The residue to notice first on this target is a lysine in an exposed loop, a long, flexible, positively charged side chain that a binder can meet with opposite charge, with a flat ring, or with both. The target is the AP2-like integrase N-terminal domain-containing protein from Candidatus Saccharibacteria, and the binder is a nanobody, a single antibody domain that reaches its target through three loops, CDR1, CDR2 and CDR3. Everything said here about structure and binding was inferred by computation; none of it was observed in an experiment.

Target sequence: MAYIRKFKTGSDATGVQVCYKERGKVVRTVHVGSAKTEKGITKLLKKAQAIIDEEKTPMFNLDKFNG
Starting binder sequence: QVQLQESGGGLVQPGGSLRLSCTASESISSLDDVGWYRQISGKERELVARIFIFDGGTDYSDSVKGRFTITRDNTKNTVYLQMNSLKRGDTAVYYCNAYRYYSGRGHNIWGQGTQVTVSS

This is the structural model for those sequences.
């Protein structure tokens, strides 16, 4: 199971990571980045979700938006 | 290992300007933030300014707001501190700092420091 975690960095910015949980324990984390602005945080959250989605559905889906 | 090289310090009269440069040995795009701290003689090292690499956000200490400007050039892996309207109280050793989050914790990388002296 993968989920997105926000946290406060040592530089007082919002960090974003993807956490992977197996059998109730976090077994891997991926640092996505950190941002100071709300726009930056939103971009990082979208990037984090894209990482999760790519691992579930590696097919390129751009052609699926015909209509 | 990321290494930081500062330059641009020196002696300047009150009201003058200096520009500090900090060049990283690797791409700054992998860093969370880069900034400048200073140590005024007899005091603890304090934040002057920093820039967050992903979104370009900045922090400035109150004592330098409106006089100092931090900028970056990702293509040169360099961060600049433009210091205008310098005062005798700005005399200090200025250190470049890079912050990178990895392996579950934050890591700080420091330059060797460059002396800025404001004196008539």
């Amino acid at each position: 199971m993968a989920y997105i975690r926000k946290f406060k960095t040592g530089s007082d910015a919002t960090g974003v990571q993807v956490c992977y949980k197996e059998r109730g324990k976090v077994v891997r984390t991926v640092h996505v980045g950190s941002a100071k602005t709300e726009k930056g945080i939103t971009k990082l959250l979208k990037k984090a979700q894209a990482i999760i989605d790519e691992e579930k559905t590696p097919m390129f889906n751009l052609d699926k938006f015909n209509g | 290992q990321v290494q930081l090289q500062e330059s641009g310090g020196g002696l300047v009269q009150p009201g003058g300007s200096l520009r500090l440069s900090c060049t990283a040995s690797e791409s700054i795009s992998s860093l969370d933030d880069v900034g400048w701290y200073r140590q005024i003689s007899g005091k603890e090292r304090e934040l002057v300014a920093r820039i967050f690499i992903f979104d370009g956000g900045t922090d400035y200490s109150d004592s330098v707001k409106g006089r100092f400007t931090i900028t970056r050039d990702n293509t040169k892996n360099t961060v600049y501190l433009q210091m205008n309207s310098l005062k005798r109280g700005d005399t200090a050793v200025y250190y470049c700092n890079a912050y990178r989050y990895y392996s579950g914790r934050g890591h700080n990388i420091w330059g060797q420091g460059t002396q800025v002296t404001v004196s008539s």

Residues are numbered sequentially along each chain, not by an antibody scheme. The lysine is the target's Lys36. In the starting model, three CDR2 residues of the binder met it: Phe52 packed against it, Asp59 formed a salt bridge with it, and Asp55 packed on it and hydrogen-bonded to its backbone. Beside it, CDR1 and CDR3 covered strand and loop residues of the target from Phe7 to Ser34, while the binder's Phe54 lay on a helix containing Gly40, Lys43 and Leu44. Each round below changed the current lead, which at first was the starting design.

Round 1: Phe52 and Tyr99

Two mutations came together: phenylalanine 52 to leucine in CDR2 and tyrosine 99 to tryptophan in CDR3. Phe52 had packed on the target's Ser11, Ala13 and Lys36. Tyr99 had packed on Thr9 and Gly10 and hydrogen-bonded to the backbone of Gly10. According to the structural model, the pair decreased binding to the target, and the current lead stayed. The binder settled in a different pose, with Leu52 against the target's Ala35 and Leu44, and Trp99 against Lys47 and Ala50. Tryptophan lacks tyrosine's hydroxyl and is bulkier, which may have unsettled the original fit, but the two mutations cannot be separated.

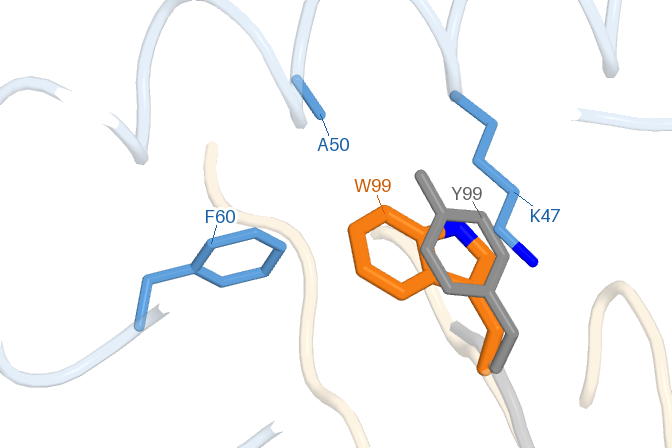
Close-up of tyrosine 99 to tryptophan, with the old side chain in gray, the new one in orange and the target's Lys47, Ala50 and Phe60 in blue; the old binder is laid onto the new pose. The close-ups each come from a single predicted structure, whose polar contacts are dashed; the text counts only contacts that most of the models share.

Round 2: Asp33

The mutation was aspartate 33 to valine, in CDR1. Asp33 had one job at the interface, a hydrogen bond to the target's Ser11. The variant behaved in the predictions as a badly compromised binder, and the current lead was kept. The model gave no dependable placement for Val33, so no new contacts can be read from it. The likely reason is that valine's side chain is purely hydrocarbon and cannot replace a hydrogen bond to a serine.

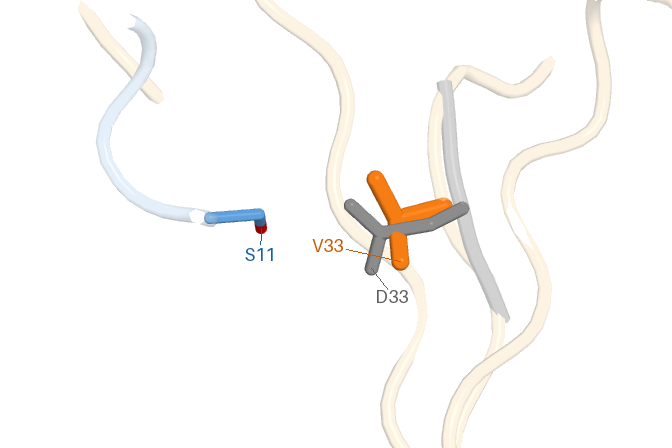
Close-up of aspartate 33 to valine near the target's Ser11, with the variant laid onto the earlier design's pose.

Round 3: Asp59

Here aspartate 59, in CDR2, was changed to asparagine. The old side chain had formed the salt bridge with the target's Lys36. What followed for binding, by prediction, was impairment, clear but not drastic, and the lead did not change. Asn59 made only slight contact with Lys36, and the binder's Phe52 lost its packing on Ser11. Asparagine is nearly the same size as aspartate but carries no charge, so the lost attraction to the lysine probably accounts for much of the drop.

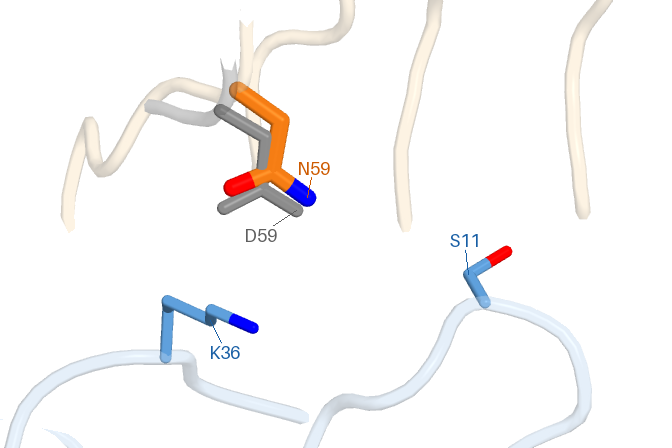
Close-up of aspartate 59 to asparagine, with the target's Ser11 and Lys36.

Round 4: Arg50 and Tyr99

This round combined arginine 50 to tyrosine, in CDR2, with tyrosine 99 to proline, in CDR3. Arg50 had packed on the target's Ser11 and hydrogen-bonded to its backbone; Tyr99 had held Thr9 and Gly10, as before. Applied to this binder, the pair was predicted to be severely detrimental to binding the target, so it was not carried forward. Neither new side chain could be placed with any certainty. Proline has neither a ring like tyrosine's nor a hydroxyl, and tyrosine lacks arginine's charge, so both sites plausibly suffered, though their shares are unknown.

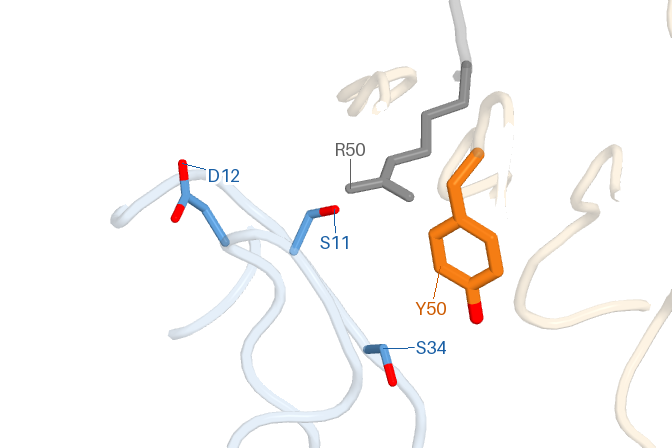
Close-up of arginine 50 to tyrosine, with the target's Ser11, Asp12 and Ser34.

Round 5: Ser29

The mutation was serine 29 to leucine, in CDR1. Ser29 had no lasting contact with the target. Within the binder, this change was not expected to alter affinity for the target noticeably, and the current lead remained in place. Leu29 made no lasting contact either. A side chain that stays clear of the target before and after the change has little direct way to affect binding.

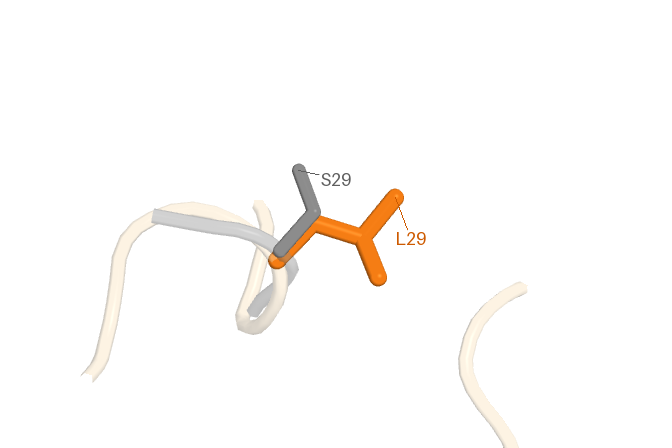
Close-up of serine 29 to leucine, where no target residue is close enough to be drawn.

Round 6: Arg50

Arginine 50 was mutated alone this time, to alanine. The side chain at stake was again the one packed on the target's Ser11 and hydrogen-bonded to its backbone. With alanine there, the binder was predicted to grip the target much worse, and the lead was unchanged. The modelled interface was too uncertain to show what Ala50 touched. Alanine is too short to span the same distance and has no polar group to offer, which fits the large loss.

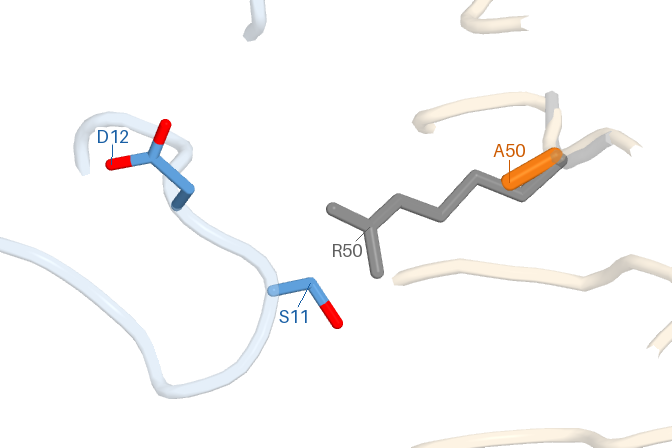
Close-up of arginine 50 to alanine near the target's Ser11 and Asp12, with the variant laid onto the earlier design's pose.

Round 7: Asp33

The mutation was aspartate 33 to leucine, at the CDR1 position that hydrogen-bonded to the target's Ser11. According to the structural model, it strongly decreased binding to the target, and the current lead stood. Once more the prediction did not commit to a position for the new side chain. Leucine is larger than valine but just as nonpolar, so the missing hydrogen bond remains the simplest explanation for both.

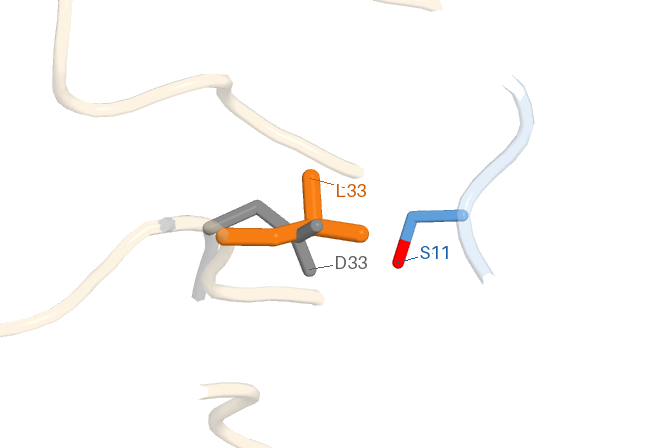
Close-up of aspartate 33 to leucine near the target's Ser11, with the variant laid onto the earlier design's pose.

Round 8: Phe54

Phenylalanine 54, in CDR2, was changed to leucine. Its ring had packed on the target's helix at Gly40, Lys43 and Leu44. The variant behaved, in the model's estimate, as a severely compromised binder, and it was set aside. No trustworthy set of contacts emerged for Leu54. Leucine is greasy too, so hydrophobicity alone was apparently not enough; the broader, flat aromatic ring probably covered this patch better.

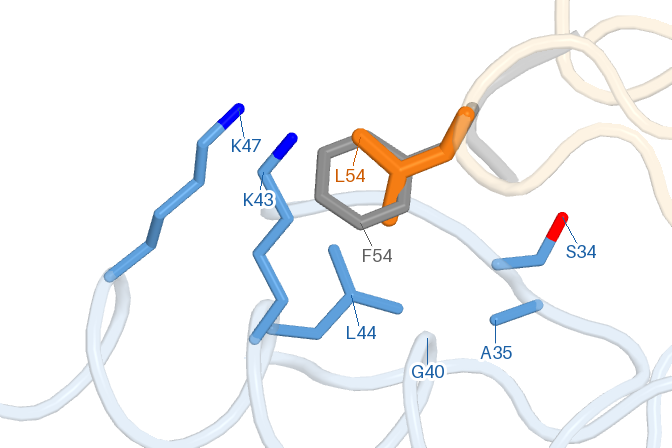
Close-up of phenylalanine 54 to leucine, with the target's Ser34, Ala35, Gly40, Lys43, Leu44 and Lys47.

Round 9: Asp32

The mutation was aspartate 32 to tyrosine, in CDR1. Asp32 had hydrogen-bonded to the target's His31 and Ser34 and packed on Ser34. What followed for binding was a large predicted impairment, and the lead was retained. Where Tyr32 would sit could not be told with confidence. Tyrosine is much bulkier than aspartate and has no negative charge, so it was probably a poor substitute in a space filled by a small acid.

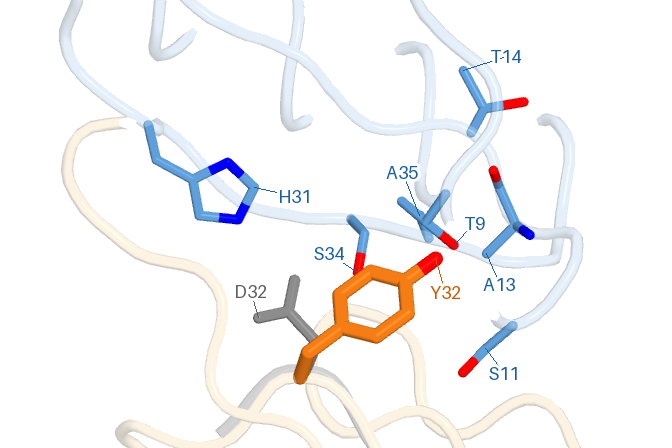
Close-up of aspartate 32 to tyrosine among target residues including His31 and Ser34, with the variant laid onto the earlier design's pose.

Round 10: Asp32

At the same position, aspartate 32 was changed to glycine, which put the same hydrogen bonds to the target's His31 and Ser34 at stake. Applied to this binder, the mutation was predicted to be highly detrimental to binding the target, and the current lead stayed. The model again offered no reliable picture of the altered contacts. Glycine has no side chain, so nothing was left to make those bonds. Bulk therefore cannot be the whole story at this position.

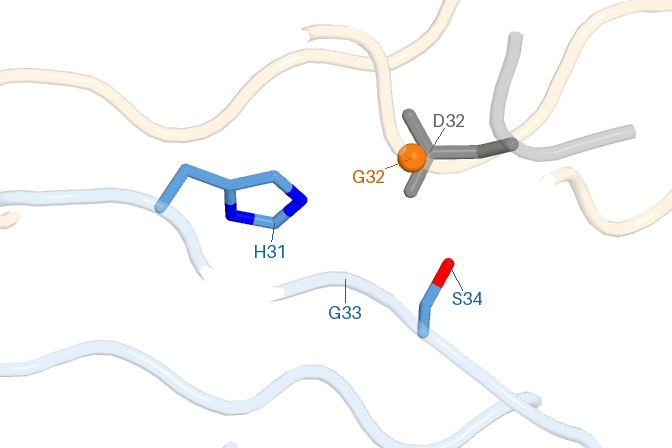
Close-up of aspartate 32 to glycine, with the target's His31, Gly33 and Ser34.

Round 11: Ile53 and Tyr99

Isoleucine 53 to methionine, in CDR2, was paired with tyrosine 99 to phenylalanine, in CDR3. Ile53 had no steady contact with the target, whereas Tyr99 packed on Thr9 and Gly10 and hydrogen-bonded to the backbone of Gly10. Within the binder, the pair was predicted to decrease affinity for the target sharply, and it was not kept. Neither residue's new contacts could be assigned. Phenylalanine keeps the ring but loses the hydroxyl, which points to the lost hydrogen bond, although a contribution from Met53 cannot be excluded.

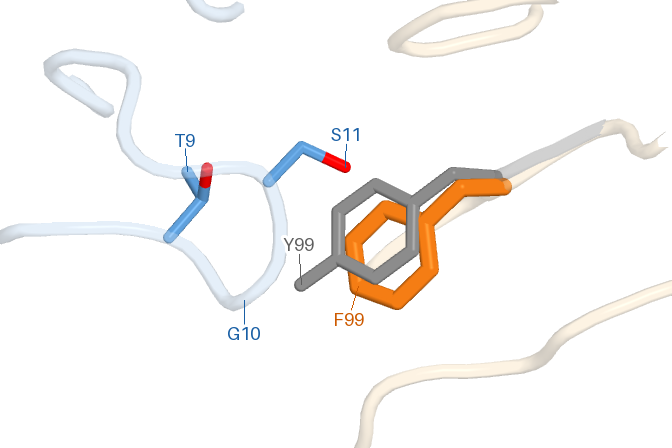
Close-up of tyrosine 99 to phenylalanine near the target's Thr9, Gly10 and Ser11, with the variant laid onto the earlier design's pose.

Round 12: Asp32 and Tyr99

This pair was aspartate 32 to asparagine and tyrosine 99 to leucine. The first residue had bonded to the target's His31 and Ser34, the second to the backbone of Gly10. With both changed, the binder was predicted to grip the target far worse, and the lead did not move. The contacts of Asn32 and Leu99 stayed unresolved. Asparagine can still hydrogen-bond but is uncharged, and leucine has neither ring nor hydroxyl; either change, or both, could lie behind the loss.

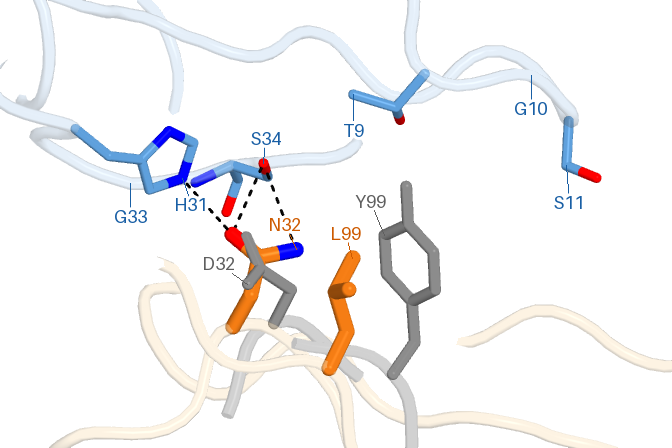
Close-up of aspartate 32 to asparagine and tyrosine 99 to leucine, with target residues including Gly10, His31 and Ser34.

Round 13: Phe54

Phenylalanine 54 was changed to histidine, again at the ring that packed on the target's Gly40, Lys43 and Leu44. According to the structural model, this decreased binding to the target, though less drastically than leucine had, and the current lead held. His54 kept only Leu44, and the binder's Asp55 lost its packing on Thr37. Histidine is aromatic, but it is smaller and more polar than phenylalanine, so it probably covered the helix less well.

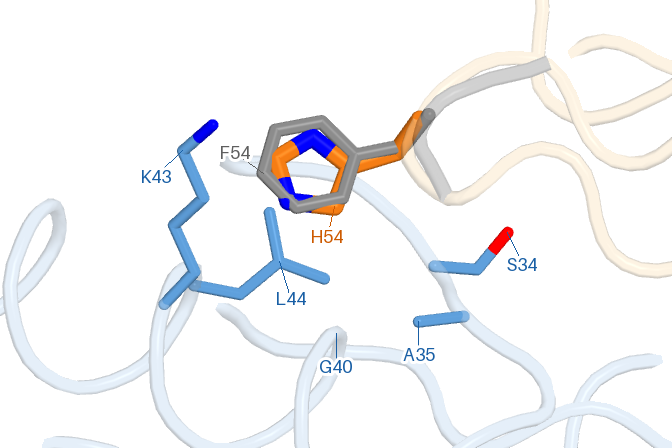
Close-up of phenylalanine 54 to histidine, with the target's Ser34, Ala35, Gly40, Lys43 and Leu44.

Round 14: Tyr99 and Tyr101

Two CDR3 mutations were made together: tyrosine 99 to serine and tyrosine 101 to phenylalanine. Tyr99 had its usual contacts with Thr9 and Gly10, and Tyr101 packed on the target's Phe7 and His31. The double variant behaved in the predictions as a severely compromised binder, and the lead was kept. No firm contacts could be read for either residue. Serine is small and has no ring, so lost packing at position 99 is a plausible cause, but this round alone cannot clear Phe101.

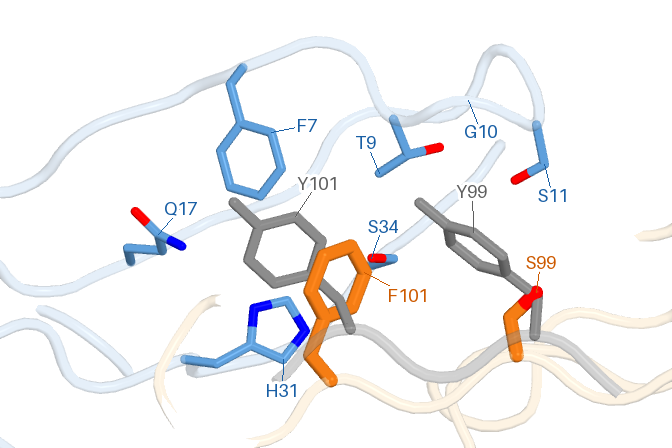
Close-up of tyrosine 99 to serine and tyrosine 101 to phenylalanine, with target residues including Phe7, Thr9, Gly10 and His31.

Round 15: Arg100

The mutation was arginine 100 to leucine, in CDR3 between the two tyrosines. Arg100 had no steady contact with the target. What followed for binding was a predicted enhancement, and this variant became the current lead. Leu100 did not touch the target steadily either. Nearby, Tyr101 gained packing on the target's Thr9 while Tyr99 lost it. That exchange shows a small shift in the loop, but the contacts do not really explain the gain.

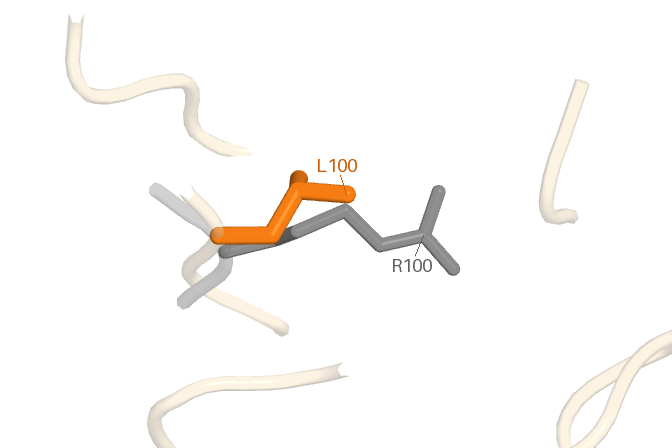
Close-up of arginine 100 to leucine, where no target residue is close enough to be drawn.

Round 16: Ser29

Serine 29 to leucine was tried again, now on the lead carrying Leu100. Ser29 still had no steady contact with the target. Applied to this binder, the mutation was predicted to be neutral for binding the target, and the lead was not replaced. Leu29 again stayed out of steady contact, which agrees with the earlier result at this position.

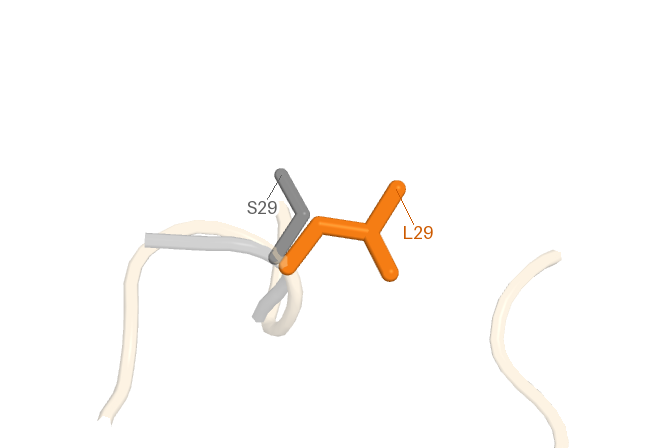
Close-up of serine 29 to leucine, where no target residue is close enough to be drawn.

Round 17: Gly57 and Tyr101

Glycine 57 to serine, in CDR2, was combined with tyrosine 101 to phenylalanine, in CDR3. Gly57 had only grazed the target's Lys36. In this lead, Tyr101 packed on Phe7, Thr9 and His31 and hydrogen-bonded to the backbone of Gly10. Within the binder, the pair was predicted to increase affinity for the target, and it became the new current lead. Ser57 packed on Lys36, and Phe101 kept all three packing partners without the hydrogen bond. Tyr99 added packing on Ser11, and the backbone of the binder's Gly104 gained a hydrogen bond to Gln17, while Asp55 lost its packing on Thr37. The added contacts may outweigh the lost ones, but the credit cannot be divided between the two mutations.

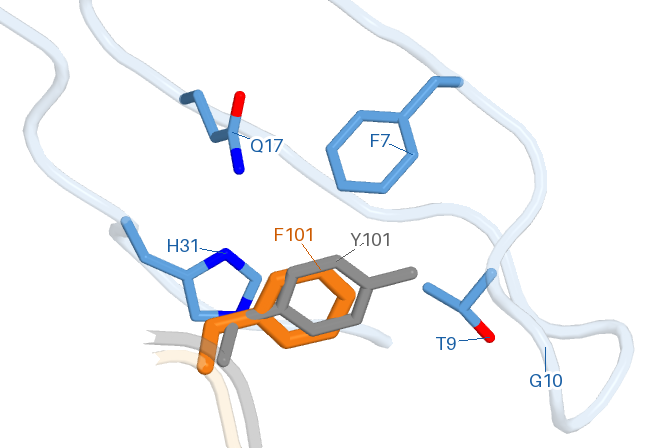
Close-up of tyrosine 101 to phenylalanine, with the target's Phe7, Thr9, Gly10, Gln17 and His31.

Round 18: Phe52

Phenylalanine 52, in CDR2, was changed to aspartate. Its ring had packed on the target's Ser11, Ala13 and Lys36. With this mutation, the binder was predicted to grip the target much worse, and the lead from the previous round stood. No settled contacts could be read for Asp52. An acid near a lysine might sound attractive, but aspartate is small and charged, and it probably could not replace the ring's packing.

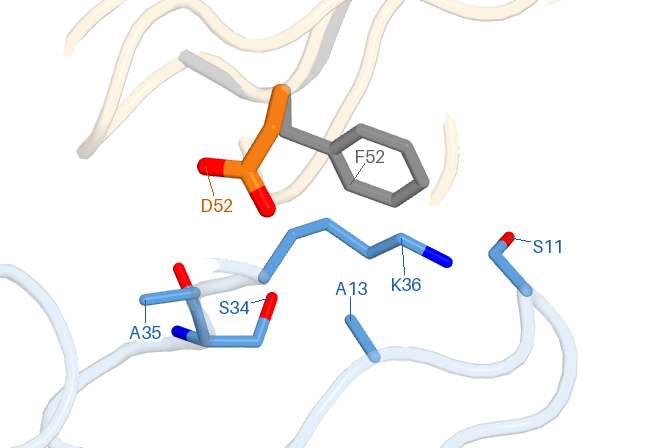
Close-up of phenylalanine 52 to aspartate near target residues including Ser11, Ala13 and Lys36, with the variant laid onto the earlier design's pose.

The final design

The best design overall was the one from round 17, which carried Leu100, Ser57 and Phe101. It was predicted to bind far better than the starting design, with a confidently modelled interface.

Final binder sequence: QVQLQESGGGLVQPGGSLRLSCTASESISSLDDVGWYRQISGKERELVARIFIFDGSTDYSDSVKGRFTITRDNTKNTVYLQMNSLKRGDTAVYYCNAYLFYSGRGHNIWGQGTQVTVSS

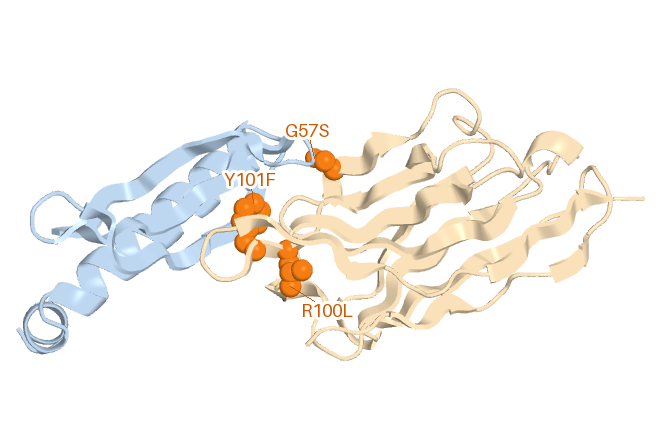
The whole final complex, with the target in pale blue, the binder in pale orange and the side chains that differ from the start shown as orange spheres.

What this target wants from a binder

The predictions favored keeping a small set of polar anchors. In CDR1, Asp33 should stay able to hydrogen-bond to the target's Ser11; both nonpolar replacements were costly. Asp32 should stay a small acid facing His31 and Ser34, since tyrosine and glycine each failed alone, while asparagine was tried only alongside another change. In CDR2, Arg50 should keep its long, polar reach to the backbone of Ser11.

The same loop needs aromatic rings. Phe54 suits the helix around Gly40, Lys43 and Leu44 better than leucine or histidine did. Phe52 suits the patch formed by Ser11, Ala13 and Lys36; aspartate there was strongly disfavored, and leucine was tested only in a pair. Around Lys36, a negative charge at position 59 helped the starting design, although that salt bridge is not among the main contacts of the final model. Serine at 57 is compatible with good binding, but its own share is unproven.

In CDR3, a tyrosine at 99 is the safest choice for Thr9 and Gly10. Five replacements accompanied losses, but always with a second mutation, so the case is strong without being isolated. Position 101 wants an aromatic ring against Phe7, Thr9 and His31, and phenylalanine was acceptable in the improved lead. Leucine at 100 was favored for reasons the contacts leave open, and position 29 appears free to vary. Above all, the predictions advise against trading a polar anchor for a greasy side chain, or a packed ring for a small or charged one.